Client: This site on a HIT domain-containing protein mixes hydrophobic side chains with lysines and glutamates, so a nanobody must cover greasy surface while accommodating charges.

The target is: MSKPGATAEANRQDPKDTIFAKIVAGQIPCKKVYEDDLCLVFDDIAPCAPVHCLIIPKKPIGGVSDLDGEEHKKILGHMMVTIPKVAEIKGIDGYRLVINEGVHGCQSVRWLHIHIIGGKQLSWPPGCNV

The starting nanobody is: QVKLEESGGGSVQTGGSLRLTCAASGRTDSINNMGWFRQAPGKEREFVSGISRRGIIYGYADSVKGRFTISRDNAKNTVDLQMNSLKPEDTAIYYCAAARPGKGPFEAEGYDYWGQGTQVTVSS

In silico complex, binder last:
Amino acid sequence: MSKPGATAEANRQDPKDTIFAKIVAGQIPCKKVYEDDLCLVFDDIAPCAPVHCLIIPKKPIGGVSDLDGEEHKKILGHMMVTIPKVAEIKGIDGYRLVINEGVHGCQSVRWLHIHIIGGKQLSWPPGCNV
Amino acid sequence: QVKLEESGGGSVQTGGSLRLTCAASGRTDSINNMGWFRQAPGKEREFVSGISRRGIIYGYADSVKGRFTISRDNAKNTVDLQMNSLKPEDTAIYYCAAARPGKGPFEAEGYDYWGQGTQVTVSS
């Protein structure tokens, strides 16, 4: 089933105009799980599992297709090595990481975010309805 | 259920040190995060520090960084808060708190179990 709000218009949005830009700027509150100089982790407001949080960069990056250069390598590498800390803080054993890209990938906010989903036995296959 | 008991509170002069201990009993195998909150008179309860079951220290309040150290001993089911270089602003009731998995670590509502609190008073 497609996610509401994953439109072509949503995916053309400048990352700086998104709700995640406002969360990073502290203009909208979030339920923080972890924060450092490069990334922010917070609970998804509409969770699909007992643990569902988002890790996002603090720099505006629209999605996977916008990744380029050494700065983005540093940020994404840092985010990936941070995920095990988040799993420990949430007390989960095993999880699924999901990055939605573009309209067909059901991306609804044009600011790069990785879903961290767990806290229960997850279904097979890995999140794909065809 | 889980029972938490704090000890080590008291009165100390500015620049002094105190060590708080929180002892957990009961179904402690269900606990992931343990931490300390504090509440000064007329203020909201605030996060001080927290530590996961495997020893990840997930935060210190900015006001205590460099002065307070949290540690955890799973064999004794205790969490300690070493408080050095104490200031009058540290005067508060200190509460031990514990959370089952899946909770947010920085807000009081993310913690399932609470101690009765121990008074810390720092005089000029």

Consultant: The nanobody's CDR1 and CDR2 loops meet a target helix around Glu88 and Ile89, while CDR3 reaches the strand at target Val33. Numbering runs sequentially along each chain, without an antibody scheme. All structures and binding effects here are computed predictions, not measurements.

Client: Binder Tyr58 in CDR2 rests against target Ile89. Is Tyr58 to Phe favourable?

Consultant: Yes, it is predicted to be, and this mutant becomes the parent sequence. Phe58 still meets Ile89, so the hydroxyl seems unnecessary beside that hydrophobic side chain.

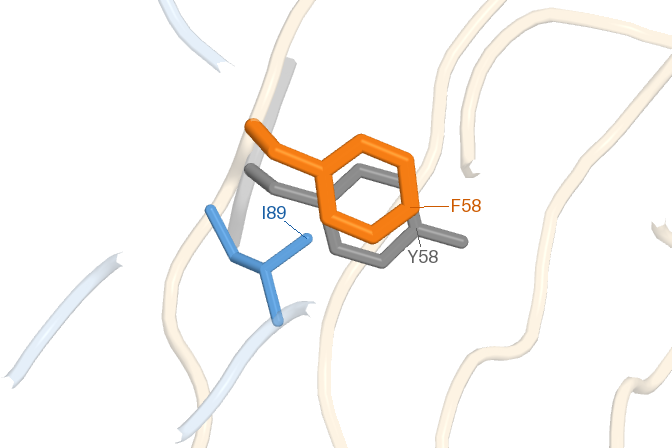
Tyr58 to Phe, with the old side chain gray, the new one orange and target Ile89 blue. Here and below, any dashes link polar atoms that lie close in one sampled model; a bond that most other predictions lack is treated as absent in the text.

Client: Binder Arg54 touches target Glu88 and hydrogen-bonds to it through its backbone, while Phe106 in CDR3 covers target Lys32 and Val33. Would Arg54 to Tyr with Phe106 to Lys hurt?

Consultant: Yes, it's predicted to hurt badly. No reliable binding arrangement emerges. Placing lysine beside target Lys32 may be costly, but either mutation could be responsible.

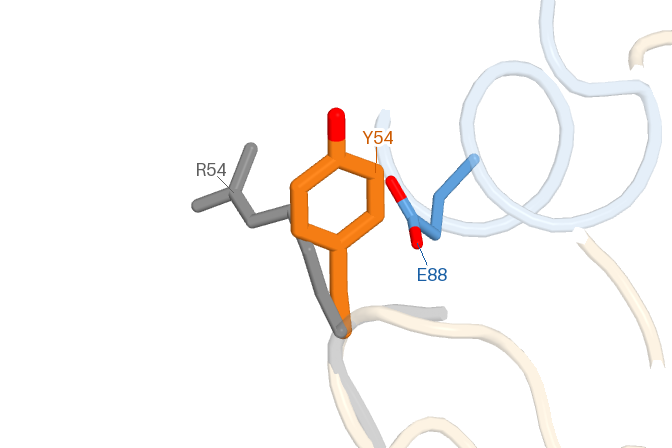
Arg54 to Tyr near target Glu88, laid onto the parent's pose.

Client: Binder Pro105 contacts target Val33 and Ile89, next to Phe106. If I introduce Pro105 to Ile and Phe106 to Trp, does binding go down?

Consultant: No, predicted binding holds about steady, and the parent sequence stays. Both positions keep their partners, and Ile105 adds target Lys90. The nanobody shifts, gaining a backbone hydrogen bond to target Glu35 but losing bonds to Ile89 and Lys90, which may even out.

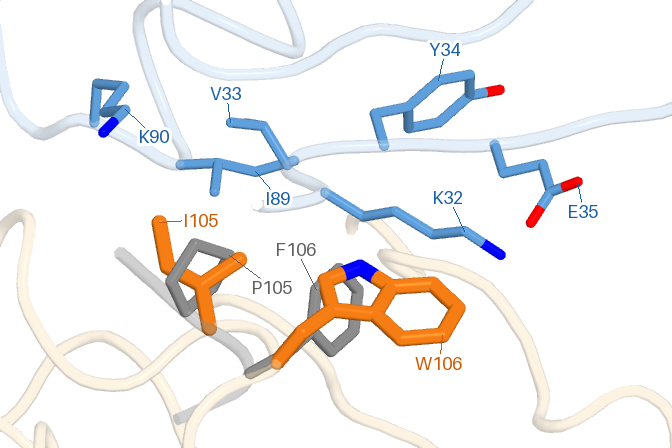
Pro105 to Ile and Phe106 to Trp, near target Lys32, Val33, Ile89 and Lys90.

Client: Binder Asn33 hydrogen-bonds to target Ile89's backbone, and binder Ile56 lies against target Lys85, Glu88 and Ile89. Does Asn33 to Tyr with Ile56 to Leu make a stronger binder or a weaker one?

Consultant: A much weaker one, by prediction. It finds no dependable placement. Tyrosine may be too bulky to replace asparagine's bond, though leucine's different branching could also matter.

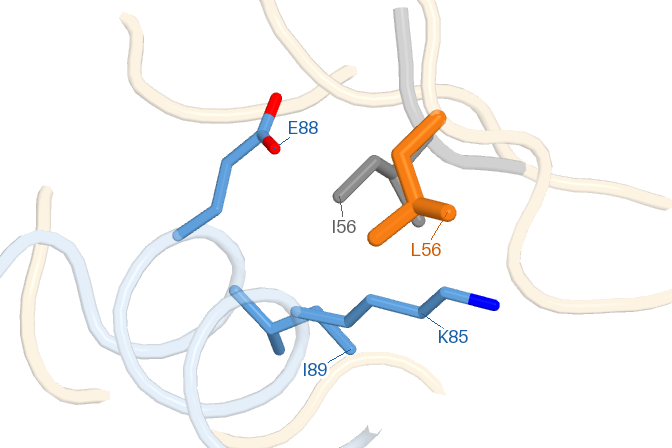
Ile56 to Leu beside target Lys85, Glu88 and Ile89.

Client: What would you anticipate from Pro105 to Ser and Phe106 to Gly, where the binder covers target Lys32, Val33 and Ile89?

Consultant: A steep decline in computed binding. No convincing complex forms, plausibly because the pair strips away much of CDR3's hydrophobic surface.

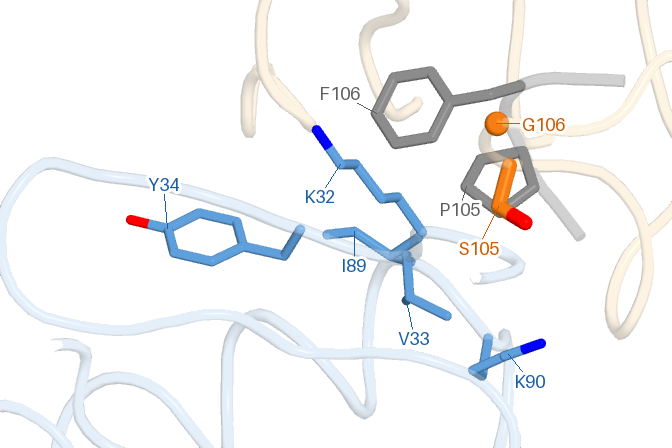
Pro105 to Ser and Phe106 to Gly, near target Lys32, Val33 and Ile89.

Client: Binder Asn32 hydrogen-bonds to the target backbone at Glu88 and Ile89, and binder Lys103 grazes target Lys90. Predict the consequence of Asn32 to His with Lys103 to Thr.

Consultant: Probably weaker engagement. His32 touches target Glu88 and Gly91 but keeps only the Glu88 bond, while Thr103 remains peripheral. Binder Glu109 also loses its salt bridge to target Lys31. Either loss could contribute.

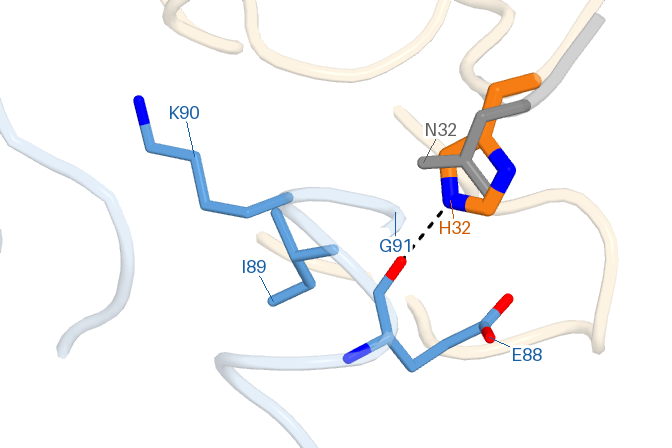
Asn32 to His beside target Glu88, Ile89 and Gly91.

Client: Is Arg54 to Ile alone favourable, where the binder meets target Glu88?

Consultant: No, the prediction is unfavourable. Ile54 still touches Glu88, but its backbone bond disappears, as does binder Ser52's hold on that glutamate. The branched side chain may distort this turn of CDR2.

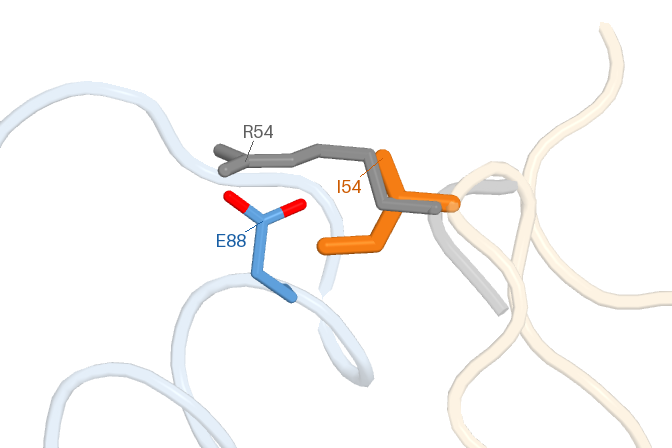
Arg54 to Ile beside target Glu88.

Client: Binder Ser52 hydrogen-bonds to target Glu88, and Phe106 leans on target Lys32 and Val33. Would Ser52 to Leu with Phe106 to Leu hurt?

Consultant: Yes, it is expected to hurt greatly. The nanobody has no clear placement. Both a hydroxyl and an aromatic ring are gone, and their effects cannot be separated.

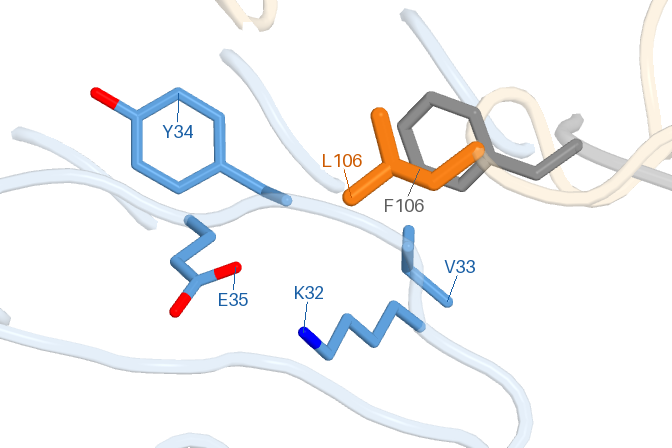
Phe106 to Leu beside target Lys32 through Glu35.

Client: Binder Arg53 only brushes target Glu88. If I combine Arg53 to Thr with Phe106 to Pro, replacing that same ring, does binding go down?

Consultant: Yes, predicted binding drops sharply. No trustworthy arrangement appears. Proline offers less surface and may bend CDR3, although losing Arg53 could contribute.

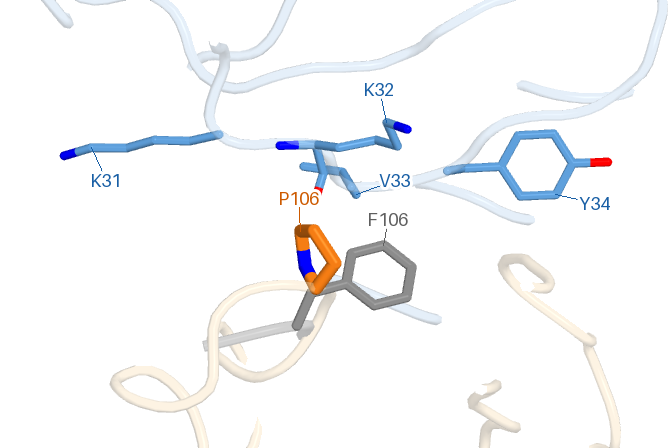
Phe106 to Pro beside target Lys31 through Tyr34.

Client: Take Arg54 to Lys, facing target Glu88, with Phe106 to Trp, facing target Lys32 and Val33. Stronger or weaker?

Consultant: A stronger binder in the prediction, and the new parent sequence. Lys54 preserves arginine's contacts, while Trp106 extends to target Glu35. Binder Phe58 gains a backbone-to-backbone bond with Glu35.

These gains apparently outweigh losing Asn32's bond to target Ile89 and the Glu109 salt bridge. Like charges also approach: binder Asp62 near target Glu35, and binder Lys65 near target Lys58. Neither mutation earns sole credit, especially as tryptophan brings no net gain alongside Ile105.

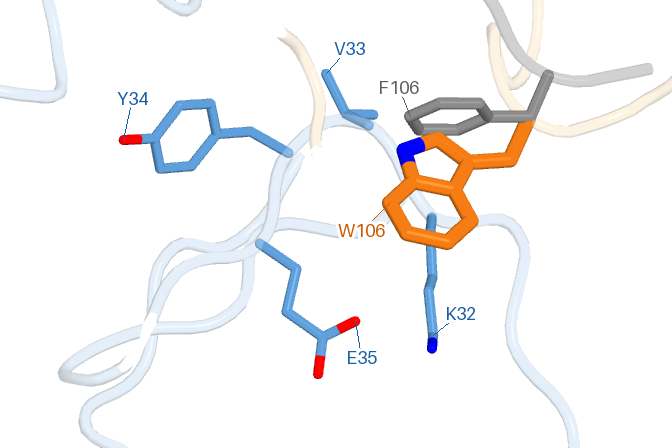
Phe106 to Trp beside target Lys32 through Glu35.

Client: Binder Phe58 now bonds to target Glu35 and presses on Ile89. What would you anticipate from Phe58 to Leu?

Consultant: A large predicted decline. Leu58 still reaches Ile89, but the Glu35 bond goes, and binder Trp106 loses its packing against target Val33. The ring may set the spacing that those contacts need.

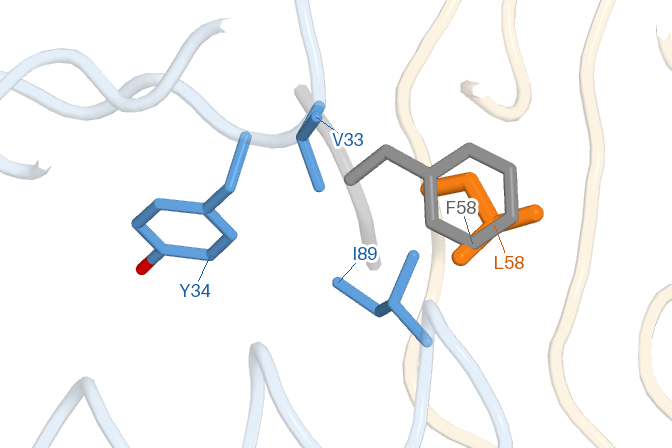
Phe58 to Leu beside target Val33, Tyr34 and Ile89.

Client: Predict the consequence of Ser52 to Gly, at the binder serine that bonds to target Glu88.

Consultant: Probably much weaker engagement. Gly52 makes no lasting contact, and binder Lys54 trades its backbone bond to Glu88 for a salt bridge. Charge pairing seems a poor substitute for those hydrogen bonds, and glycine may also loosen the loop.

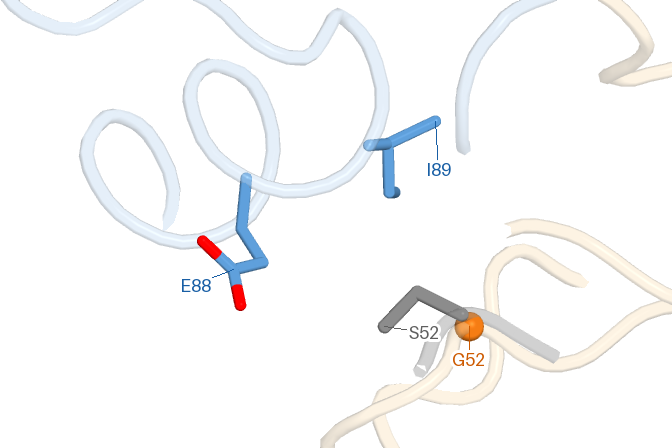
Ser52 to Gly beside target Glu88 and Ile89.

Client: Binder Ile56 sits against the target helix at Lys85, Glu88 and Ile89. Is Ile56 to Tyr favourable?

Consultant: No, it is computed to be strongly unfavourable. Tyr56 touches the same residues, but binder Phe58 loses its bond to target Glu35. The larger side chain may push CDR2 out of position, despite bonds regained elsewhere.

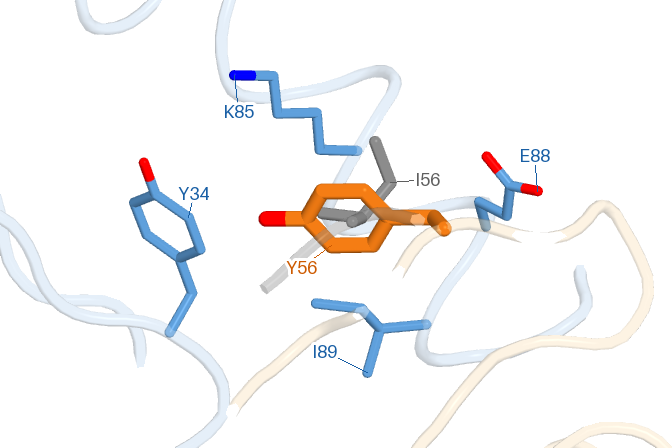
Ile56 to Tyr beside target Tyr34, Lys85, Glu88 and Ile89.

Client: Would Phe58 to Val hurt, given that residue's contacts with target Glu35 and Ile89?

Consultant: Yes, it's predicted to hurt severely. Valine keeps the Ile89 contact but loses the Glu35 bond, and binder Trp106 also slips off Glu35. As with leucine, hydrophobicity alone appears insufficient.

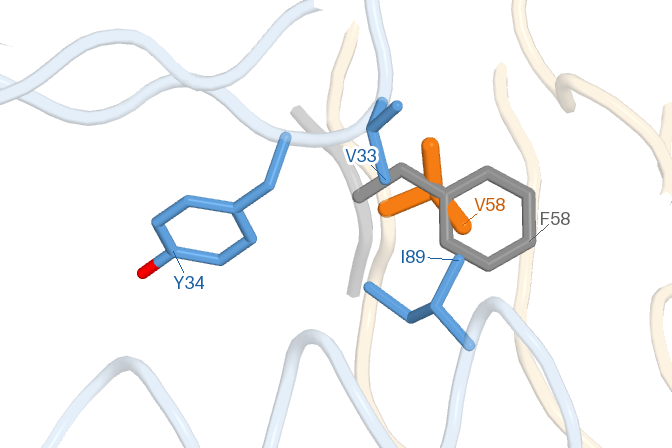
Phe58 to Val beside target Val33, Tyr34 and Ile89.

Client: Binder Pro101 in CDR3 just skims target Lys90 and Gly91. If I introduce Pro101 to Thr, does binding go down?

Consultant: No, predicted binding goes up, and this mutant becomes the parent sequence. Thr101 has no stable target contact. Binder Ser52 regains packing against target Glu88, while binder Asn32 loses its bond to that residue. These contacts don't explain the gain.

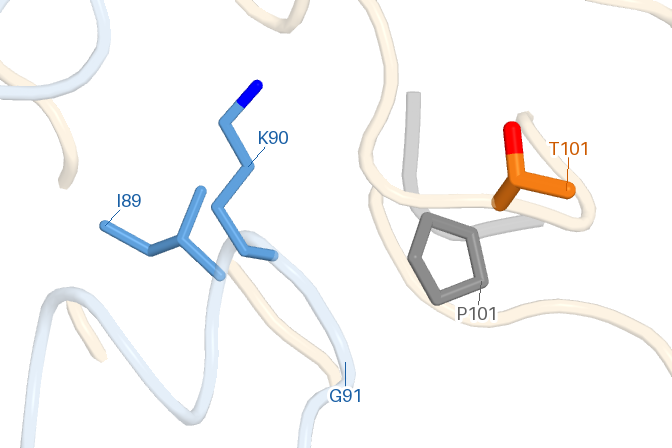
Pro101 to Thr near target Ile89, Lys90 and Gly91.

Client: Binder Gly59 in CDR2 hardly reaches target Glu35. Is the Gly59 to Arg mutant stronger or weaker?

Consultant: Far weaker, as modelled. No credible complex emerges, perhaps because a long side chain cannot fit so close to the target strand, even with an opposite charge nearby.

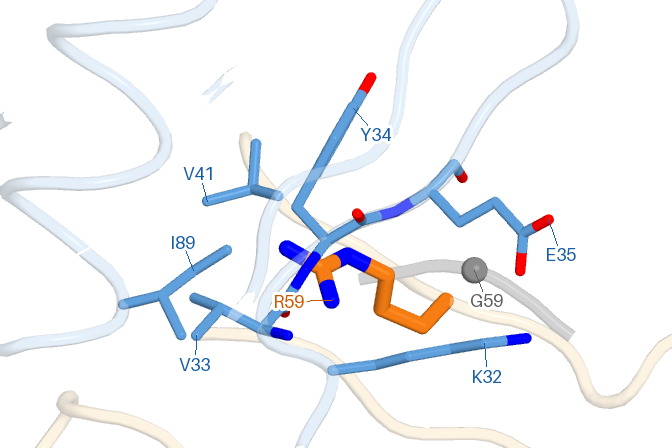
Gly59 to Arg laid onto the parent's pose, near target Val33, Tyr34 and Glu35.

Client: Which design comes out best overall?

Consultant: The one carrying Tyr58 to Phe, Arg54 to Lys, Phe106 to Trp and Pro101 to Thr. It is predicted to bind far better than the starting nanobody, with a confidently modelled interface.

Its sequence is: QVKLEESGGGSVQTGGSLRLTCAASGRTDSINNMGWFRQAPGKEREFVSGISRKGIIFGYADSVKGRFTISRDNAKNTVDLQMNSLKPEDTAIYYCAAARTGKGPWEAEGYDYWGQGTQVTVSS

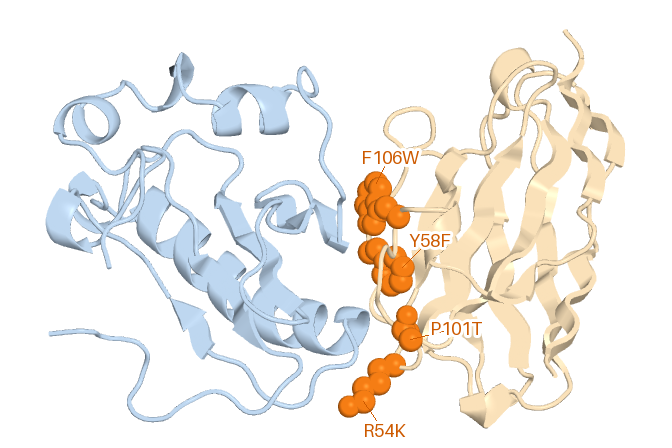
The final complex, with the target pale blue, the binder pale orange and side chains that differ from the start as orange spheres.

Client: So what does this target want from a binder?

Consultant: Along the target helix, the predictions favour small polar binder residues: Ser52 bonding to Glu88, and Asn33 to Ile89's backbone. Binder position 54 suits lysine or arginine, with its backbone bonded to Glu88. Binder Ile56, Phe58 and Pro105 surround target Ile89, and phenylalanine beats tyrosine, leucine and valine at 58.

Along the target strand, they favour a large aromatic at binder position 106. In the final design, Trp106 covers target Lys32, Val33 and Glu35 and bonds to Val33's backbone, while Phe58's backbone pairs with that of Glu35. Threonine is preferred to proline at 101, for unclear reasons.

The predictions argue against glycine at 52, isoleucine at 54 and added bulk at 56 or 59. Every mutant lacking an aromatic at 106 also fares much worse, although each carries a second mutation.